# Antibody Fv designs against a Sphingomonas DUF3489 domain-containing protein

Target, the DUF3489 domain-containing protein: MAKQTKKLSKSATVKKMLSRGNGATLVEIMKSTGWKEHSCRAFLTGVRKTSNLLKEERPDGKTAYRIEAAPAAARAE

Starting Fv, numbered sequentially along each chain: VH: QVQLVQSGAEVKKPGASVKVSCKASGYTSTLSYIHWVRQAPGQGLEWMGEISLNPVFINYNEKFNTRVTMTRDTSTSTVYMELSSLRSEDTAVYYCVLLIILSDGTAELYWGQGTTVTVSS VL: DIQLTQSPSFLSASVGDRVTITCSASTSVDDLEWYQQKPGKAPKLLIYTVSNLISGVPSRFSGSGSGTEFTLTISSLQPEDFATYYCHQDFKNPETFGQGTKLEIK

A model of the two together, with the target as the first chain:
């Protein structure tokens, strides 16, 4: 089995950030990607089409976005 | 050392279901994705969906509608892909693909050996 | 869905030739990959994010492009390069692959 190592794409990086329990703020997404605000918001709109994207306040008072984990059996039962 | 091992070949009749396993072990990162990609004989590659492992996130290719189900057994480090209502066009090699996300902004990519599923009357 | 269309679908070439394979996306993508697949084997990633070679991939392989048009170039074809090549995007779900380009010896 061959290991292949690549650098994450900007979209994969944002999905990783959004999948953490603490999510990501818009500013954090902008810093990570180098995208302007409108591009980040457009990306988040796209994420909502395929995922349940939550907008939540962190304990530190900052607004963050987070992908809600789907139950593993959500489809078949 | 990372190991990615799929279950063995299956022969099924139309209308049945098949459940393919993919055991992914030997790594310490808890953020990873298992993708499923299939390839019919002489045809190209087709992405079926993904399941992330911590946190769990599942995204299916809508082409399969409700026929595909992905599940996880954390205690055995195994992901399952089940395809129901099988048709002859579901005859293919099914690959699981492991993407392990590292803290330095890199990812490790591993392809399973493939599982041949044959659907014939 | 983002459709990826490869050109050509089939290519016959000789050892030492320069070959170019193109991938056209139905909408703009910023993360395009190239895979190589030999008969009976799983696909192997060659190039990620348009132009970055995976470690161990020979320097005769290169990728370029932006927006909707991308290319894979092999500068001097070697016997081990005869395979099927696929472009792949993971920018937007569902992830999609091109239909493939089969590169055969002349």
């Amino acid at each position: 089995m061959a290991k292949q190592t690549k650098k994450l794409s900007k979209s994969a990086t944002v999905k990783k950030m959004l999948s953490r329990g603490n999510g990501a703020t818009l500013v954090e997404i902008m810093k990570s990607t180098g995208w302007k605000e409108h591009s980040c918001r457009a990306f988040l709109t796209g994420v909502r089409k395929t995922s349940n994207l939550l907008k939540e306040e962190r304990p530190d008072g900052k607004t963050a976005y987070r992908i809600e984990a789907a139950p593993a059996a959500a489809r078949a039962e | 050392q990372v190991q990615l091992v799929q279950s063995g070949a299956e022969v099924k009749k139309p209308g049945a279901s098949v459940k393919v396993s993919c055991k992914a072990s030997g790594y310490t990162s808890t953020l990873s994705y298992i993708h499923w990609v299939r390839q019919a004989p002489g045809q190209g590659l087709e992405w079926m969906g993904e399941i992330s492992l911590n946190p769990v996130f599942i995204n299916y290719n809508e082409k399969f509608n409700t026929r595909v189900t992905m599940t996880r057994d954390t205690s055995t480090s195994t992901v399952y892909m089940e395809l129901s209502s099988l048709r002859s066009e579901d005859t293919a090699v099914y690959y699981c693909v492991l993407l392990i996300i590292l803290s330095d902004g890199t990812a490790e990519l591993y392809w399973g050996q493939g599982t041949t599923v044959t659907v014939s009357s | 869905d983002i459709q990826l269309t490869q050109s050509p679908s089939f290519l016959s070439a000789s050892v030492g030739d320069r070959v170019t394979i193109t991938c056209s996306a139905s909408t703009s993508v910023d993360d395009l990959e190239w895979y190589q697949q030999k008969p009976g084997k799983a696909p192997k990633l060659l190039i990620y994010t348009v132009s970055n070679l995976i470690s161990g991939v020979p320097s005769r392989f290169s990728g370029s492009g932006s927006g909707t048009e991308f290319t894979l170039t092999i500068s001097s074809l070697q016997p081990e390069d005869f395979a099927t090549y696929y472009c792949h995007q993971d920018f937007k779900n569902p992830e999609t692959f091109g239909q493939g380009t089969k590169l055969e010896i002349k």

All structures and outcomes here are computed predictions, untested by experiment.

## Heavy-chain F57L + N59F

Both mutations lie in CDR-H2, whose original contacts are unknown because the starting Fv cannot be placed reliably on the target. The pair leaves predicted binding about unchanged and is dropped. Both new side chains rest against target I67, and heavy-chain L57 also reaches target A69, without evident benefit.

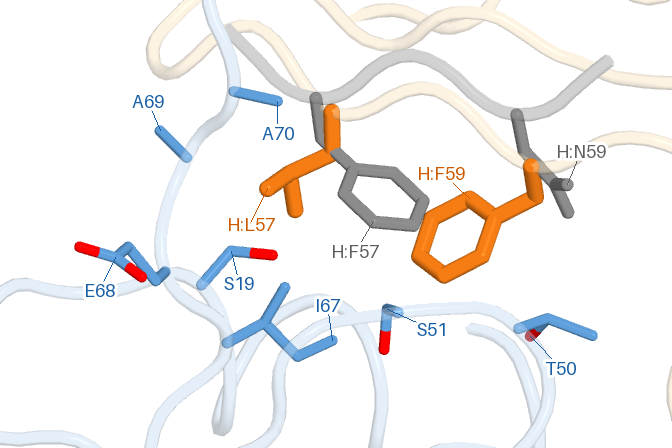
Heavy-chain F57L + N59F near target I67 and A69, with old side chains gray, new ones orange and target residues blue. Only one of the repeated predictions is pictured each time, with dashes for its possible hydrogen bonds; the description keeps to bonds found in a majority of the models.

## Light-chain D90E

This mutation lengthens a CDR-L3 acid with no known partner. The modelled complex is likely no tighter or looser than with the parent sequence, which is retained. The pose remains uncertain.

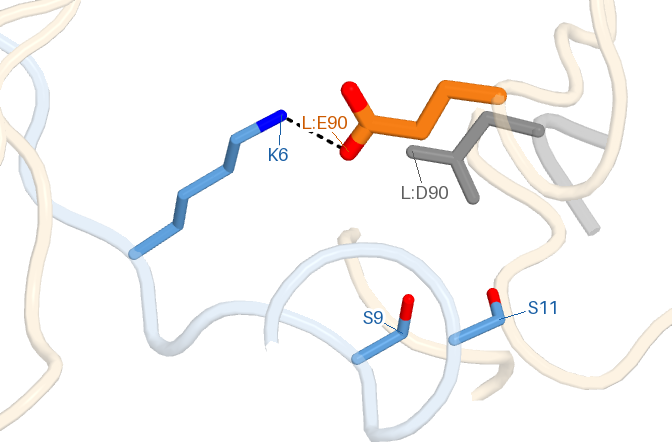
Light-chain D90E near target K6, S9 and S11.

## Light-chain Y48I

A framework tyrosine, also without assignable contacts, becomes a branched aliphatic residue. Our model estimates that Y48I diminishes binding, so it is discarded. No dependable pose is available to explain why.

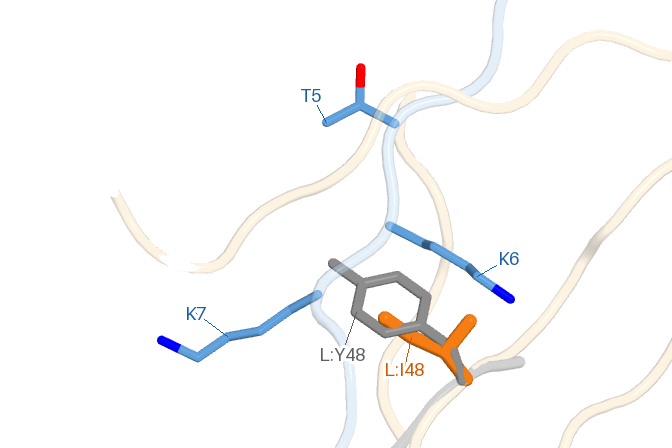
Light-chain Y48I near target T5, K6 and K7.

## Heavy-chain Y33R + L109F + light-chain Y48R

Arginines enter CDR-H1 and the light-chain framework, and phenylalanine enters CDR-H3, all at positions with undefined contacts. The variant is predicted to bind worse and is set aside. Its placement is unresolved, though added positive charge may suit this lysine-rich target poorly.

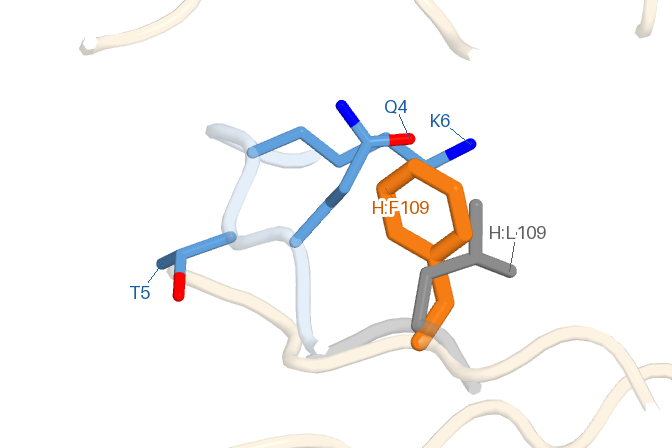
Heavy-chain L109F near target Q4, T5 and K6.

## Heavy-chain E108D

A CDR-H3 glutamate with no established partner is shortened by one methylene. Introducing E108D raises predicted affinity, and this design becomes the parent sequence. The Fv now has a defined pose, with the aspartate lying against target K3 and hydrogen-bonding to target T5. The shorter, less flexible side chain plausibly holds its carboxylate where the threonine can reach it.

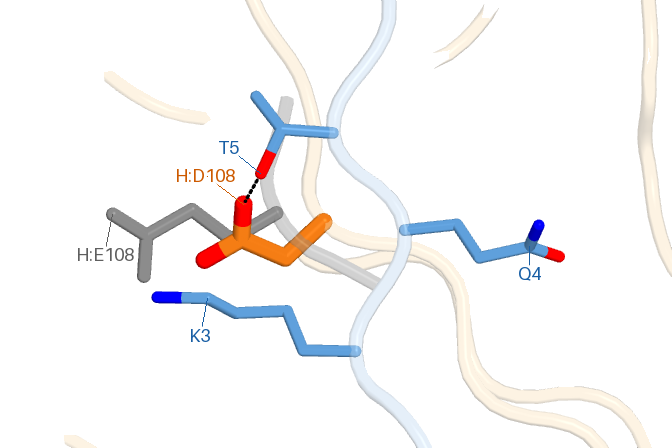
Heavy-chain E108D near target K3, Q4 and T5.

## Heavy-chain P55N + I58T + L109I

In CDR-H2, P55 has no persistent contact and I58 only grazes target R75. In CDR-H3, L109 touches target Q4 and pairs with its backbone. The computed effect of the three mutations is to strengthen binding, and all are carried forward.

The pose shifts. Heavy-chain N55 hydrogen-bonds to target S19 and meets target I67 and A69, while heavy-chain T58 forms a backbone hydrogen bond with target T50. Heavy-chain I109 keeps the backbone pairing and now leans on target K6. Replacing proline supplies hydrogen-bond donors, and β-branched isoleucine suits an extended strand. Either could help, but no mutation is isolated here.

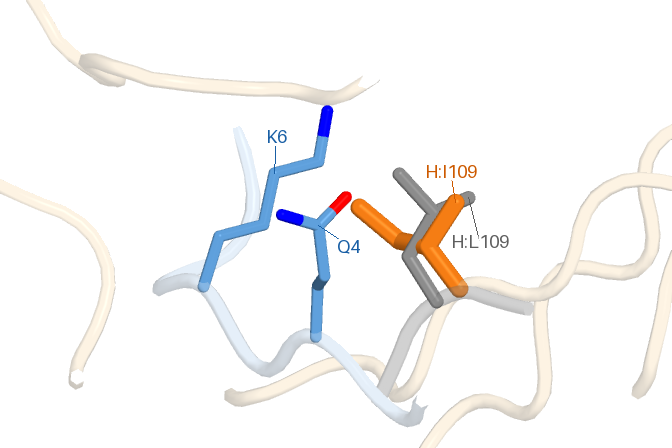
Heavy-chain L109I near target Q4 and K6.

## Light-chain D90E + N93Y

In CDR-L3, D90 hydrogen-bonds to target S9 and makes a backbone hydrogen bond to target S11, while N93 has no lasting partner. The pair greatly weakens predicted binding and is rejected.

Light-chain E90 trades the bond to target S9 for a salt bridge with target K6, and light-chain Y93 bonds to target K15. Heavy-chain T106 meanwhile loses target K6 and K7. The new polar contacts may come at the expense of a better existing arrangement.

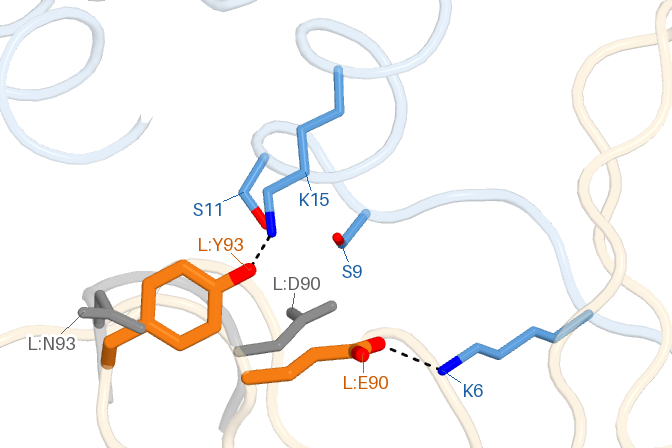
Light-chain D90E + N93Y near target K6, S9, S11 and K15.

## Heavy-chain F57W

This mutation enlarges a CDR-H2 ring that sits against target K15 and S51. The modelled complex is likely looser, so the parent sequence stands. Tryptophan keeps both contacts, reaches target I67 and hydrogen-bonds to target S51. However, heavy-chain L31, S103 and T106 lose target S19, K16 and K7, respectively, suggesting that in this background the larger ring unsettles neighboring loops.

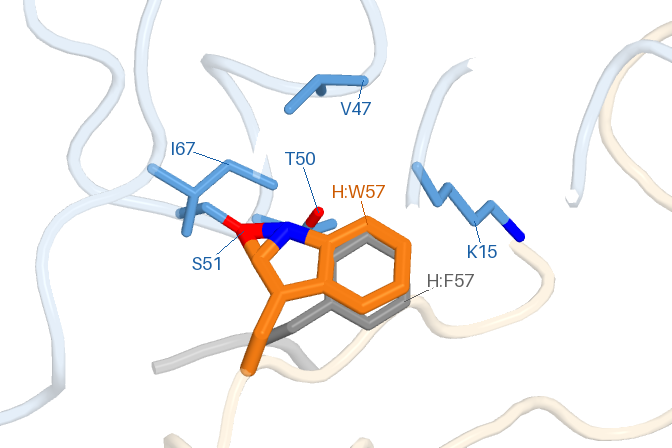
Heavy-chain F57W near target K15, S51 and I67.

## Heavy-chain Y33F + V56G + L99Q

CDR-H1 Y33 brushes target K15 and S19, CDR-H2 V56 pairs with the backbone of target E68 and touches target A70, and CDR-H3 L99 has no stable contact. Our model estimates that these mutations sharply diminish binding, and none is kept.

The Fv shifts, heavy-chain G56 disengages, and heavy-chain F33 and Q99 only skim the target. Glycine may loosen the backbone pairing, or glutamine may disturb the base of CDR-H3.

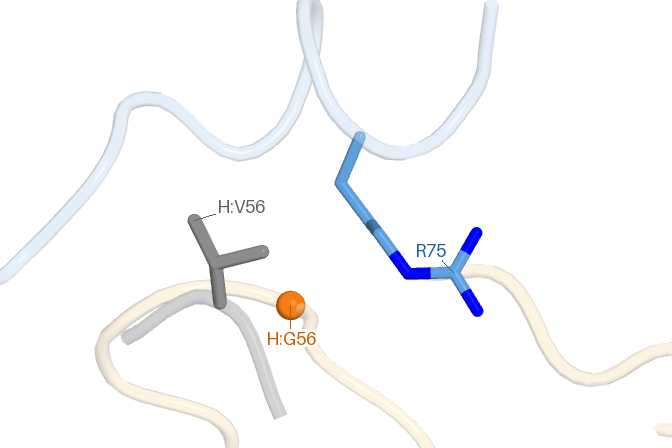
Heavy-chain V56G near target R75, with the earlier binder laid onto the new pose.

## Heavy-chain N54M + light-chain Y48E

CDR-H2 N54 shares a backbone hydrogen bond with target A70, and light-chain Y48 lies along target K6 and K7. The variant is expected to bind far worse and is dropped. It has no reliable pose. Loss of the ring is a plausible cause, as light-chain Y48I alone is also unfavorable.

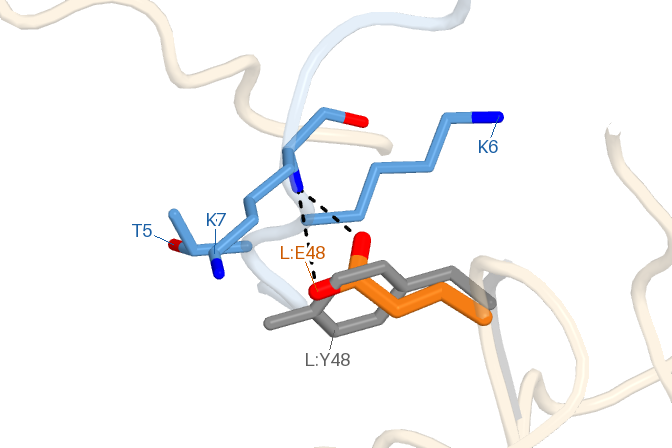
Light-chain Y48E near target T5, K6 and K7.

## Heavy-chain N55I + T106W

CDR-H2 N55 bonds to target S19 and touches target I67 and A69, while CDR-H3 T106 rests on target K6 and K7. Introducing the pair lowers predicted affinity, leaving the parent sequence in place.

Isoleucine keeps the same neighbors but cannot form the side-chain hydrogen bond. Tryptophan adds target T5, while light-chain D31 and F91 lose target K10 and W35, respectively. The added hydrophobic surface apparently does not repay these losses.

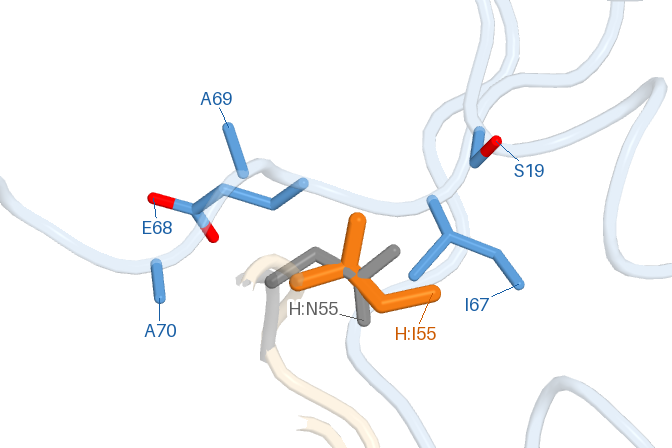
Heavy-chain N55I near target S19, I67 and A69.

## Heavy-chain L31V + Y110R + light-chain F91Y

CDR-H1 L31 contacts target K16 and S19, CDR-H3 Y110 covers target M1 through K3, and CDR-L3 F91 meets target W35. The computed effect is to weaken binding severely, so all three mutations are discarded. No trustworthy pose remains. Arginine beside the target's positively charged N-terminus is one suspect, though the other mutations may contribute.

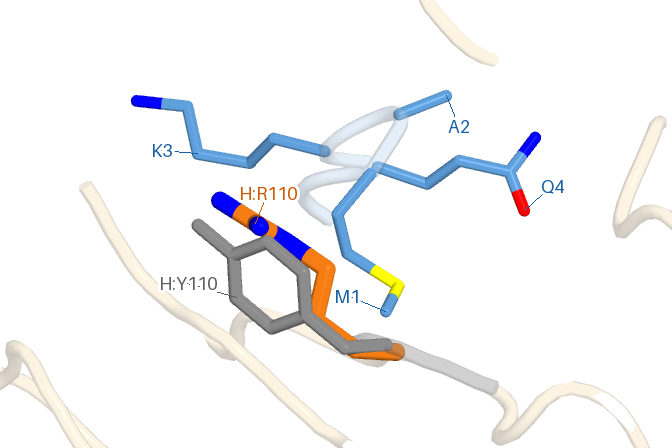
Heavy-chain Y110R near target M1 through Q4, with the variant laid onto the earlier pose.

## Heavy-chain G105P + light-chain Y48D

CDR-H3 G105 pairs with the backbone of target L8, and light-chain Y48 supports target K6 and K7. The mutations weaken predicted binding and are not adopted.

Both positions keep these contacts, and the aspartate adds a bond to the backbone of target K7. Yet the pose moves, and heavy-chain L102 and S103 lose their backbone hydrogen bonds to target K16. Proline's rigidity, the missing ring or both may be responsible.

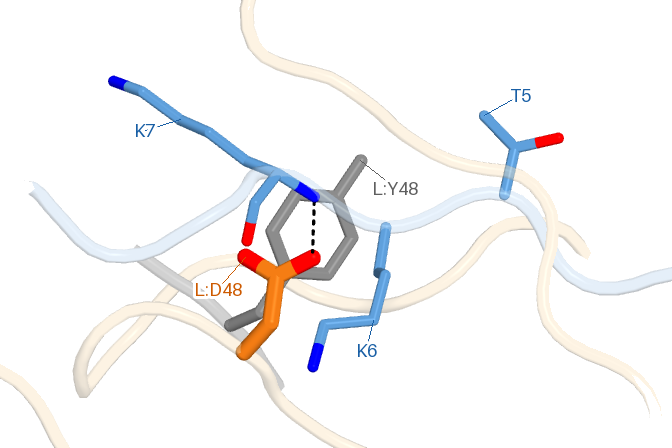
Light-chain Y48D near target T5, K6 and K7.

## Heavy-chain L102F + light-chain F91M

CDR-H3 L102 makes a backbone hydrogen bond to target K16, and CDR-L3 F91 sits against target W35. With both mutations, the modelled complex is likely tighter, and they join the parent sequence.

Heavy-chain F102 now lies against target R75, while light-chain M91 retains target W35. Heavy-chain T30, L31 and S103 gain contacts along target A72–A73, although heavy-chain V56 and T106 lose some packing. An aromatic face suits arginine's flat, charged group and may help secure the target's C-terminal tail, but neither mutation is tested alone.

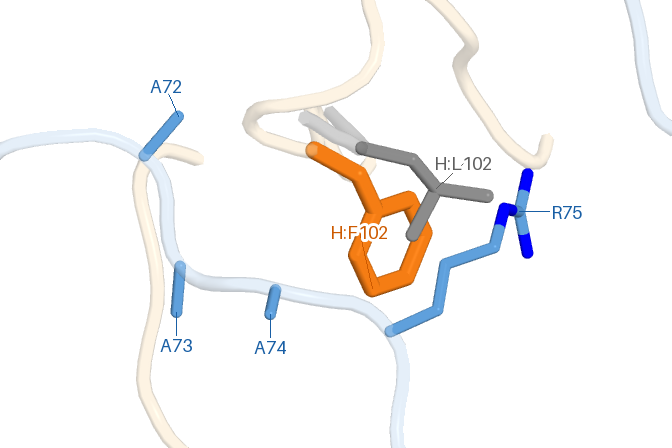
Heavy-chain L102F near target A72 through R75.

## Heavy-chain Y33F + F57W

In this parent sequence, CDR-H1 Y33 touches target K15 and CDR-H2 F57 touches target T50. Our model estimates that the pair boosts binding, and both are kept.

Heavy-chain F33 stays on target K15, heavy-chain W57 spans target K15, V47 and I67, and heavy-chain N55 and V56 gain contacts with target E68. The indole seems to fit this largely hydrophobic patch. Since F57W alone is unfavorable earlier, its value may depend on removing the tyrosine hydroxyl, on the intervening mutations, or both.

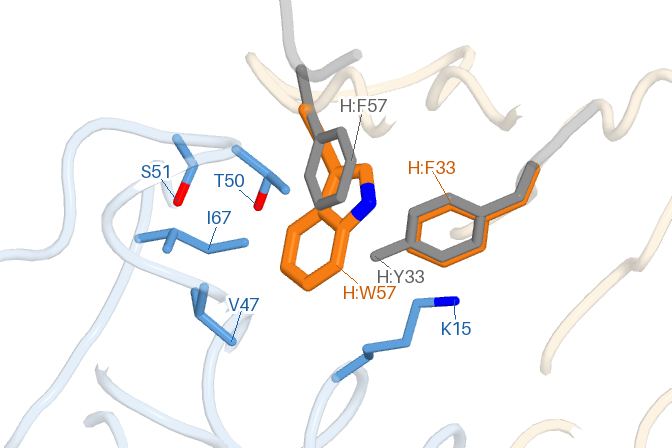
Heavy-chain Y33F + F57W near target K15, V47 and I67.

## The resulting design and the target's preferences

The best design carries heavy-chain Y33F + P55N + F57W + I58T + L102F + E108D + L109I and light-chain F91M. It is predicted to bind far better than the starting Fv, with a confidently modelled interface.

Its sequence is: VH: QVQLVQSGAEVKKPGASVKVSCKASGYTSTLSFIHWVRQAPGQGLEWMGEISLNNVWTNYNEKFNTRVTMTRDTSTSTVYMELSSLRSEDTAVYYCVLLIIFSDGTADIYWGQGTTVTVSS VL: DIQLTQSPSFLSASVGDRVTITCSASTSVDDLEWYQQKPGKAPKLLIYTVSNLISGVPSRFSGSGSGTEFTLTISSLQPEDFATYYCHQDMKNPETFGQGTKLEIK

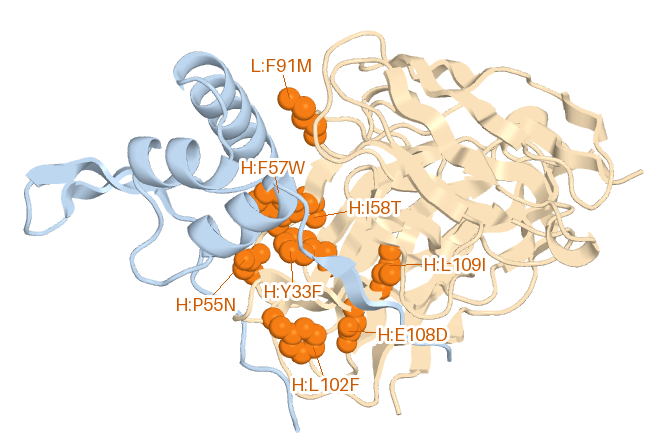
The whole complex, with the target pale blue, the binder pale orange and side chains that differ from the start as orange spheres.

The predictions favor a CDR-H3 that runs along the target's N-terminal segment, with heavy-chain G105, A107 and I109 pairing with the backbones of target L8, K6 and Q4. A short acid at heavy-chain 108 is the one individually isolated gain. It bonds to target T5 and joins heavy-chain F102, D104 and T106 around target R75.

Around the target's lysines, the predictions favor both acids and rings. Heavy-chain E50 and light-chain D30 and E33 form salt bridges with target K15, K10 and K6, respectively, while heavy-chain F33 and Y110 and light-chain Y48 offer aromatic surfaces. Hydrogen-bonding side chains, heavy-chain N55 and light-chain D90, suit the target's serines, and tryptophan at heavy-chain 57 covers target V47 and I67 when its neighbors allow.

Above all, the predictions argue against replacing light-chain Y48, since every design that does so fares worse. Combined mutations also cast doubt on added arginines, glycine at heavy-chain 56 and proline at heavy-chain 105. Extra local contacts are no guarantee of better predicted binding, because they can cost contacts in other loops.